Client: The target is the flagellar protein FliS from a Planctomycetaceae bacterium: MKAHLKYQQNAIQSWMRIDMLLYIYDKTVQYTQTGIQLIESGRTQELPMARLQLQKAIVVITDGLDQDGGELPMNIRRLCLFILDLIRGESATDWKTALELLTELREGFQSIEQEARELECRGVIRGLDPVRG

The starting nanobody is: EVQLVESGGGLVQPGGSLRLSCAASGSISFIHRMAWYRQAPGKGRELVAGITFLGFINYADSVKGRFTISRDNAKNTLYLQMNSLRPEDTAVYYCAFRGYDRAIRELEDYWGQGTLVTVSS

Predicted structure:
């Protein structure tokens, strides 16, 4: 637990702020859901724009990773590359796989946000809530 | 074609320890969720502990502080270290993996055959 939490906190501190990260993950889930809806309704001519939006969001995630940050950033990068491969086509099954993986990524970081904010409120982690003391 | 092979179960006295292992073989990759479930006699199957590909972990309240889940992504192997065992931990323990099956090109759930853990004096 303590080693796992510190590893995740170090990765966050070496990348964008946790709020921006969660925003980007929320967008990837939304874009993937849109793509699935387009595929299942036969509106595949509109799919390229949804794919582009999702691809851009995933690139933002990968560009923000610290390659020297250990196992977690490396695994996120591998997962993102796999997802980019899944969404190249028009397979609803592939896009649903991507949705499940992105949803888990978002849920994992949501749990860290709560723990990080709790530690900052108790003064364990400086600089995340300087106004409240 | 995907097979989960469990090991490590057995009989142990209260306060003892056991380590369960579960290895996956076949066309499975990107094992997204790995978990141990257990089923005591006359009860439903319940989640004991889960771990994701990225290392996020959750435990049932009844085992927190006593059980430790871990995995080896390179070997597609899941572990459960069970310490301070109690009679109420007696159950058949199942591993469950959800991963990408390249043969059918989708995520699927796979279950092990179960391994019996008996805690009694």

Where do they meet?

Consultant: On the helices of FliS. The nanobody's CDR1 and CDR3 cover target F82, while CDR2 lies against target L72, I76 and L105. Acidic target residues E71, D94, E100 and E104 border these nonpolar patches. The structures are modeled, and every verdict on binding is a prediction drawn from them, not a measurement. Numbering is sequential along each chain, not an antibody scheme.

Client: The first step is Y to Q at position 100, in CDR3, where the tyrosine rests on target F82.

Consultant: Predicted binding is far weaker, and no reliable pose emerges. A polar, flexible glutamine probably cannot replace a ring against that phenylalanine.

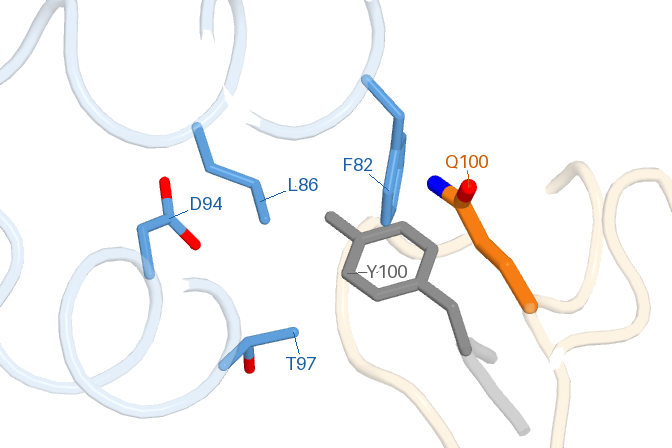
Y to Q at position 100 near target F82 and L86, with the old side chain gray, the new one orange and target residues blue. Here and below, any dashes link polar atoms that lie close in one sampled model; the text goes by what most predictions agree on, which may be fewer bonds.

Client: And Y to F at position 100, facing the same target residue?

Consultant: It ranks about the same, so the starting design remains the current lead. Phenylalanine still meets target F82, suggesting that the ring matters more than the hydroxyl.

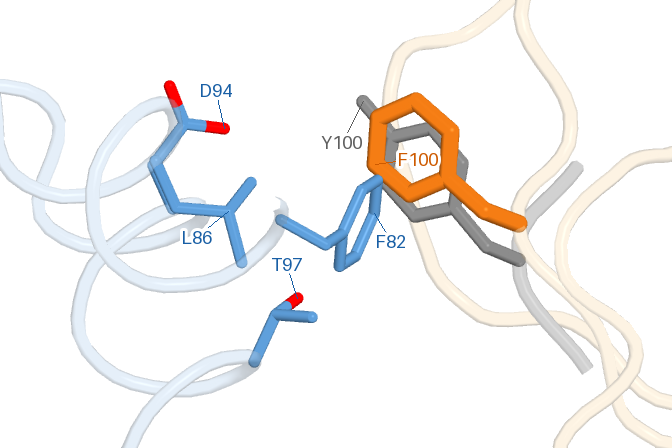
Y to F at position 100, near target F82 and L86.

Client: What about L to Y at position 54 and L to F at position 107? The first leucine touches target L72, N75, I76 and L105; the second, target T97 and E100.

Consultant: That is a far poorer predicted binder, with no dependable placement. The rings may be too bulky, though either edit could be responsible.

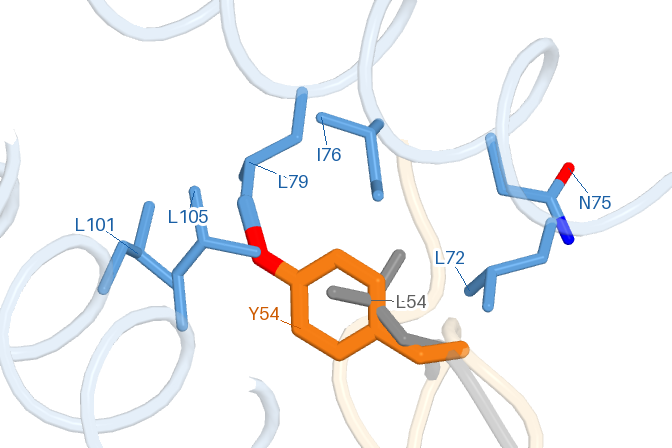
L to Y at position 54, among target L72, I76 and L105.

Client: Next is F to L at position 56, in CDR2, where the ring covers target G108, F109 and I112.

Consultant: It is predicted to bind more tightly and becomes the current lead. The leucine touches target G108 and S111, and nanobody Y100 gains target T97. These contacts do not clearly explain the gain.

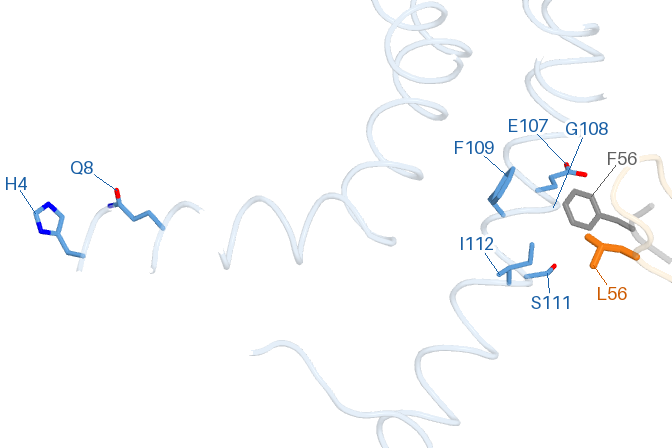
F to L at position 56, near target G108, S111 and I112.

Client: Then F to I at position 53, L to I at position 54 and R to P at position 105? F53 touches target N75 and L79, L54 sits among target L72, I76 and L105, and R105 forms a salt bridge with target D94.

Consultant: It ranks far lower and finds no convincing pose. Isoleucine's branching near the backbone may fit badly, and proline removes a charge while constraining CDR3, but the effects cannot be separated.

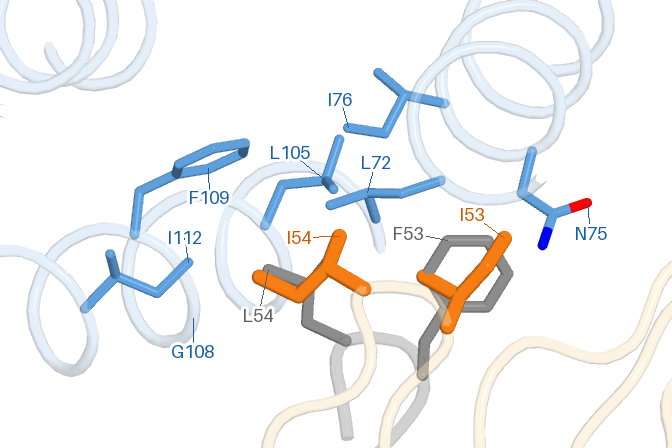
L to I at position 54 and F to I at position 53, near target L72, N75 and L105.

Client: How about H to K at position 32, T to S at position 52 and N to D at position 58? H32, in CDR1, contacts target E100 and L101, T52 touches target E104, and N58 has no consistent partner.

Consultant: Predicted binding is stronger, and all three enter the current lead. K32 forms salt bridges with target E100 and E104 while keeping L101. S52 only grazes target E104, and D58 stays unengaged. A positive charge between two glutamates is a plausible reason, though this step does not isolate it.

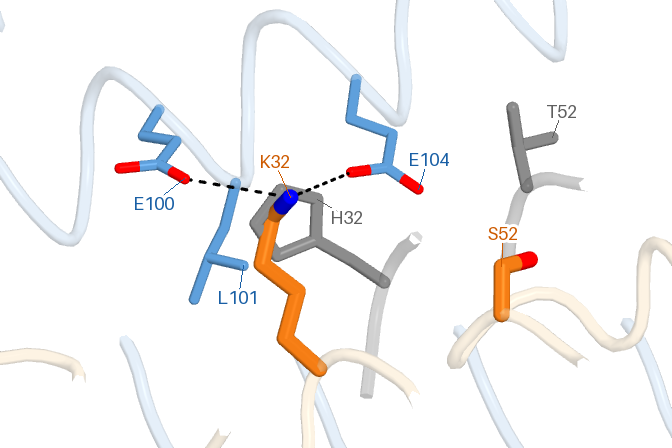
H to K at position 32 and T to S at position 52, beside target E100, L101 and E104.

Client: Now K to N at position 32, F to Q at position 53 and R to H at position 102. K32 holds those bridges, and R102 pairs with target D85. F53 lies against target L79, L101 and E104, its backbone hydrogen bonding to N75.

Consultant: This is predicted to bind far more weakly. N32 hydrogen bonds to target E104 without either bridge, Q53 merely brushes target N75, and H102 has no steady partner. Lost charge pairing and lost nonpolar burial probably both contribute.

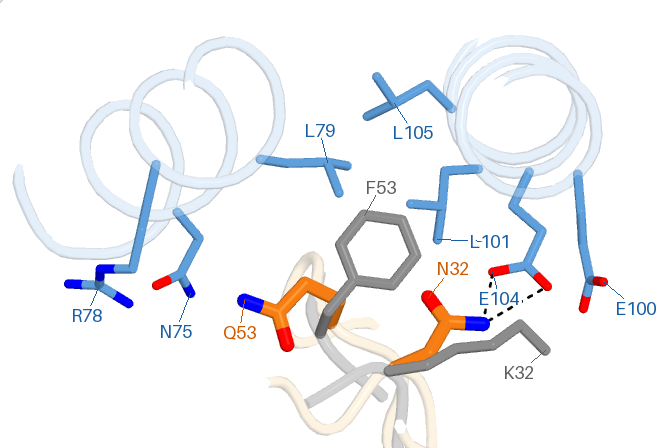
F to Q at position 53 and K to N at position 32, near target L79, E100 and E104.

Client: What of F to S at position 30, F to L at position 53 and Y to L at position 100? F30 covers target R78, L79, F82 and L101, with F53 sharing L79 and L101. Y100 reaches target F82, L86 and D94.

Consultant: The design ranks far lower. The pose shifts: S30 skims target R78, L53 keeps only target E104, and L100 only target F82. Nanobody K32 also loses target E100. Together, the three rings seem to seat the nanobody.

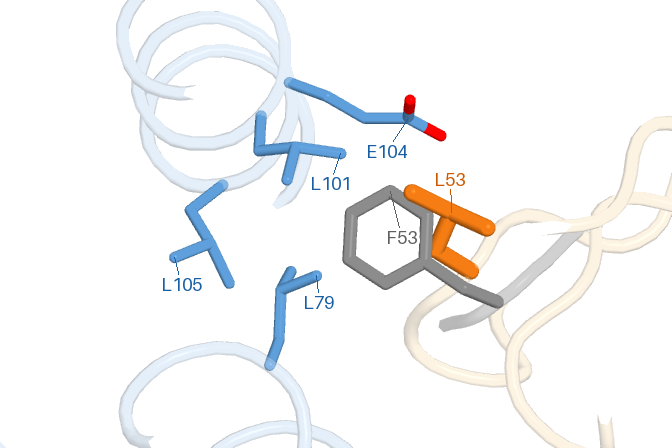
F to L at position 53, near target L79, L101 and E104.

Client: Next come G to Y at position 55 and L to F at position 56. Neither old residue touches FliS consistently in the current lead.

Consultant: The result is a better predicted binder and becomes the current lead. Y55 lies against target E71 and L72, and F56 against target Q8, G108 and I112. Wider CDR2 coverage probably helps. Leucine ranked higher at position 56 earlier, so the tyrosine may supply the gain or change what suits its neighbor.

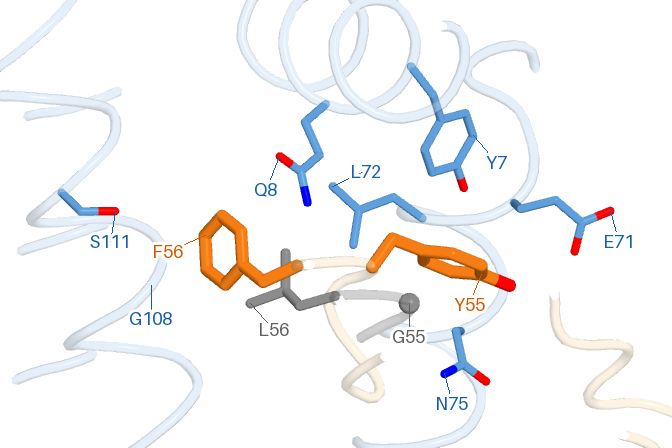
G to Y at position 55 and L to F at position 56, near target Q8, E71, L72 and G108.

Client: And F to L at position 30, S to A at position 52 and F to L at position 53? Both rings cover target L79 and L101, while S52 hardly reaches target E104.

Consultant: Predicted binding is much weaker. L30 loses target R78, L53 retains only target L79, and A52 remains marginal. Leucine may be too small for this broad surface, although the edits are not tested separately.

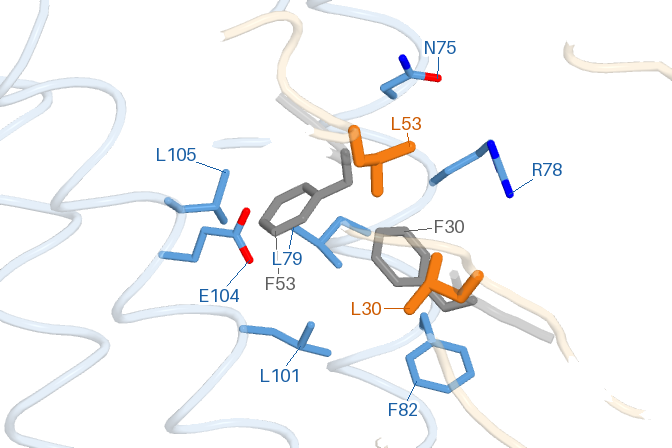
F to L at positions 53 and 30, near target R78, L79, F82 and L101.

Client: What about I to V at position 57, R to N at position 102 and R to P at position 105? I57 grazes target H4, R102 now lacks a steady partner, and R105 pairs with target D94.

Consultant: It is a far poorer predicted binder. P105 touches target L86 instead, V57 and N102 make no lasting contact, and nanobody R98 loses its bridge to target E100. Proline may distort CDR3 as well as removing a charge.

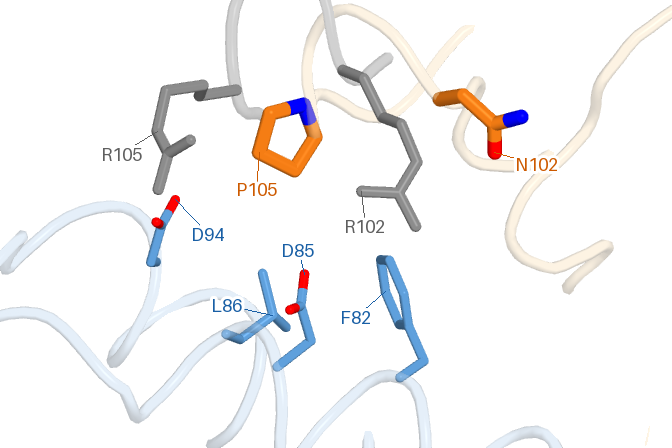
R to P at position 105 and R to N at position 102, near target D85, L86 and D94.

Client: Then K to N at position 32, Y to G at position 55 and I to T at position 57? K32 bridges target E100 and E104, Y55 covers target E71 and L72, and I57 skims target H4.

Consultant: That ranks far lower. N32 keeps target L101 and hydrogen bonds to E104, while G55 and T57 engage nothing steadily. Losing both the charge and the ring is the likely cost.

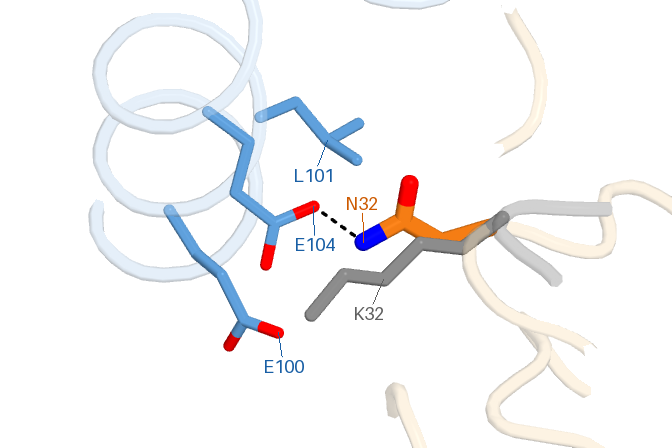
K to N at position 32, beside target E100, L101 and E104.

Client: How do K to H at position 32 and S to T at position 52 fare? The lysine pairs with both target glutamates, and the serine brushes target E104.

Consultant: The design is predicted to bind far more weakly. H32 hydrogen bonds to both glutamates, and T52 touches target E104. Nanobody D58 stays, so the K32 and S52 pair matters in its own right. Mostly neutral histidine probably complements the acids less well than lysine.

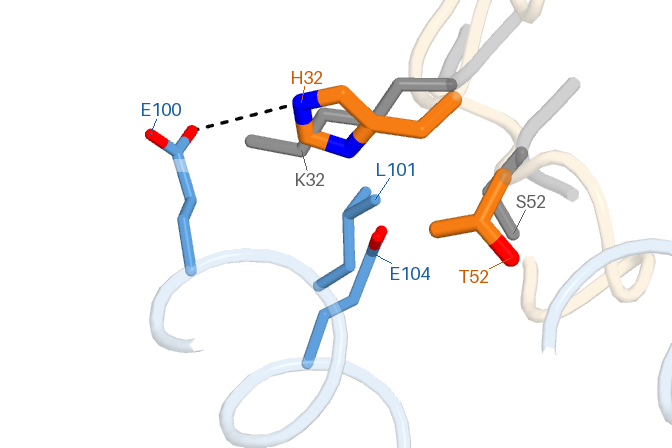
K to H at position 32 and S to T at position 52, beside target E100 and E104.

Client: Now Y to H at position 55 and E to V at position 106. Y55 rests on target E71 and L72; E106 lightly touches target T93 and T97.

Consultant: Predicted binding is far weaker. H55 hydrogen bonds to target E71 but loses L72, and V106 has no steady contact. The smaller ring may bury too little, though the valine could also disturb CDR3.

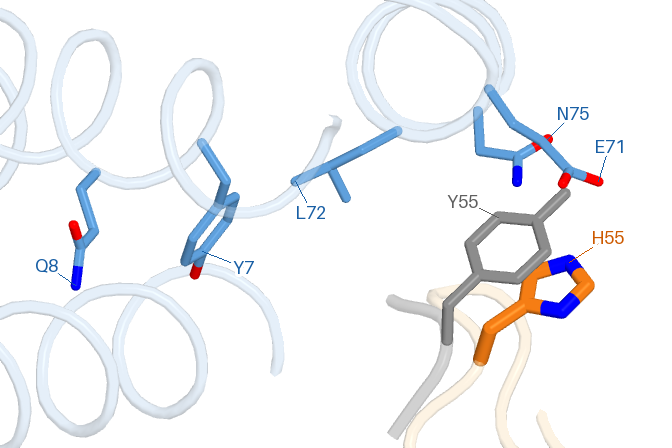
Y to H at position 55, near target E71 and L72.

Client: What about S to L at position 29, Y to G at position 55 and F to V at position 56? S29 grazes target F82, Y55 covers target E71 and L72, and F56 meets target Q8, G108 and I112.

Consultant: It ranks much lower. L29 still only grazes target F82, and neither G55 nor V56 holds a contact. Stripping this edge of CDR2 probably accounts for the drop.

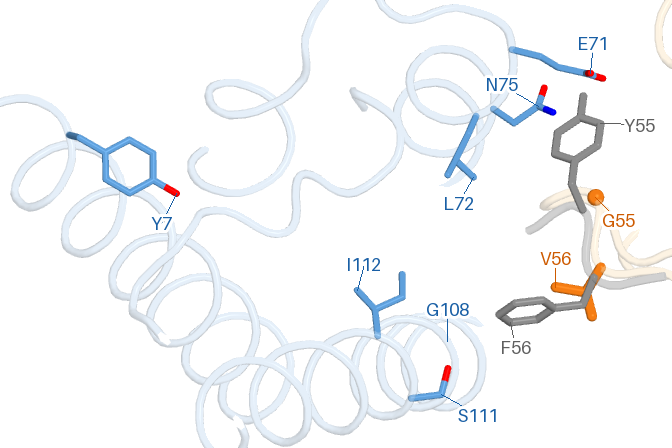
Y to G at position 55 and F to V at position 56, near target E71, L72, G108 and I112.

Client: Which design is best overall?

Consultant: The one from step nine, a far better predicted binder than the start, with a confidently modeled interface. It differs by K32, S52, Y55 and D58: EVQLVESGGGLVQPGGSLRLSCAASGSISFIKRMAWYRQAPGKGRELVAGISFLYFIDYADSVKGRFTISRDNAKNTLYLQMNSLRPEDTAVYYCAFRGYDRAIRELEDYWGQGTLVTVSS

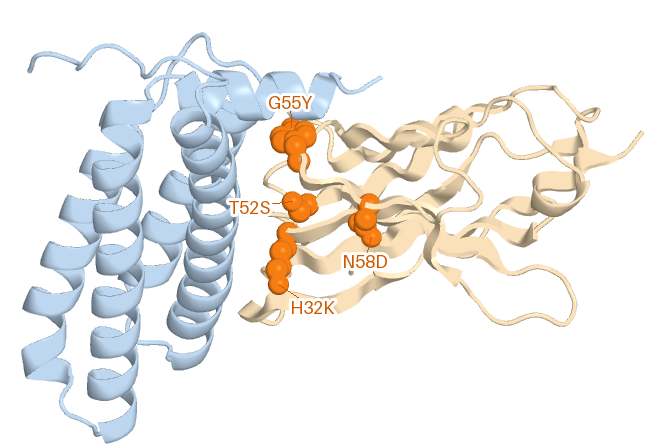
The final complex, with FliS pale blue, the nanobody pale orange and side chains that differ from the start as orange spheres.

Client: So what does FliS want from a binder?

Consultant: The predictions favor broad rings over its nonpolar surface: binder F30 and F53 on target L79 and L101, Y or F at position 100 on target F82, and binder Y55 on target E71 and L72. They favor keeping binder L54 among target L72, I76 and L105, while position 56 takes L or F depending on context. Positive side chains suit the acidic border, with binder K32 facing target E100 and E104, and binder R105 facing target D94.

They disfavor shrinking the rings at binder positions 30, 53, 55 and 100, reshaping L54, neutralizing K32 or putting proline at 105. Only positions 56 and 100 are edited alone, so the other preferences are inferred from combined edits.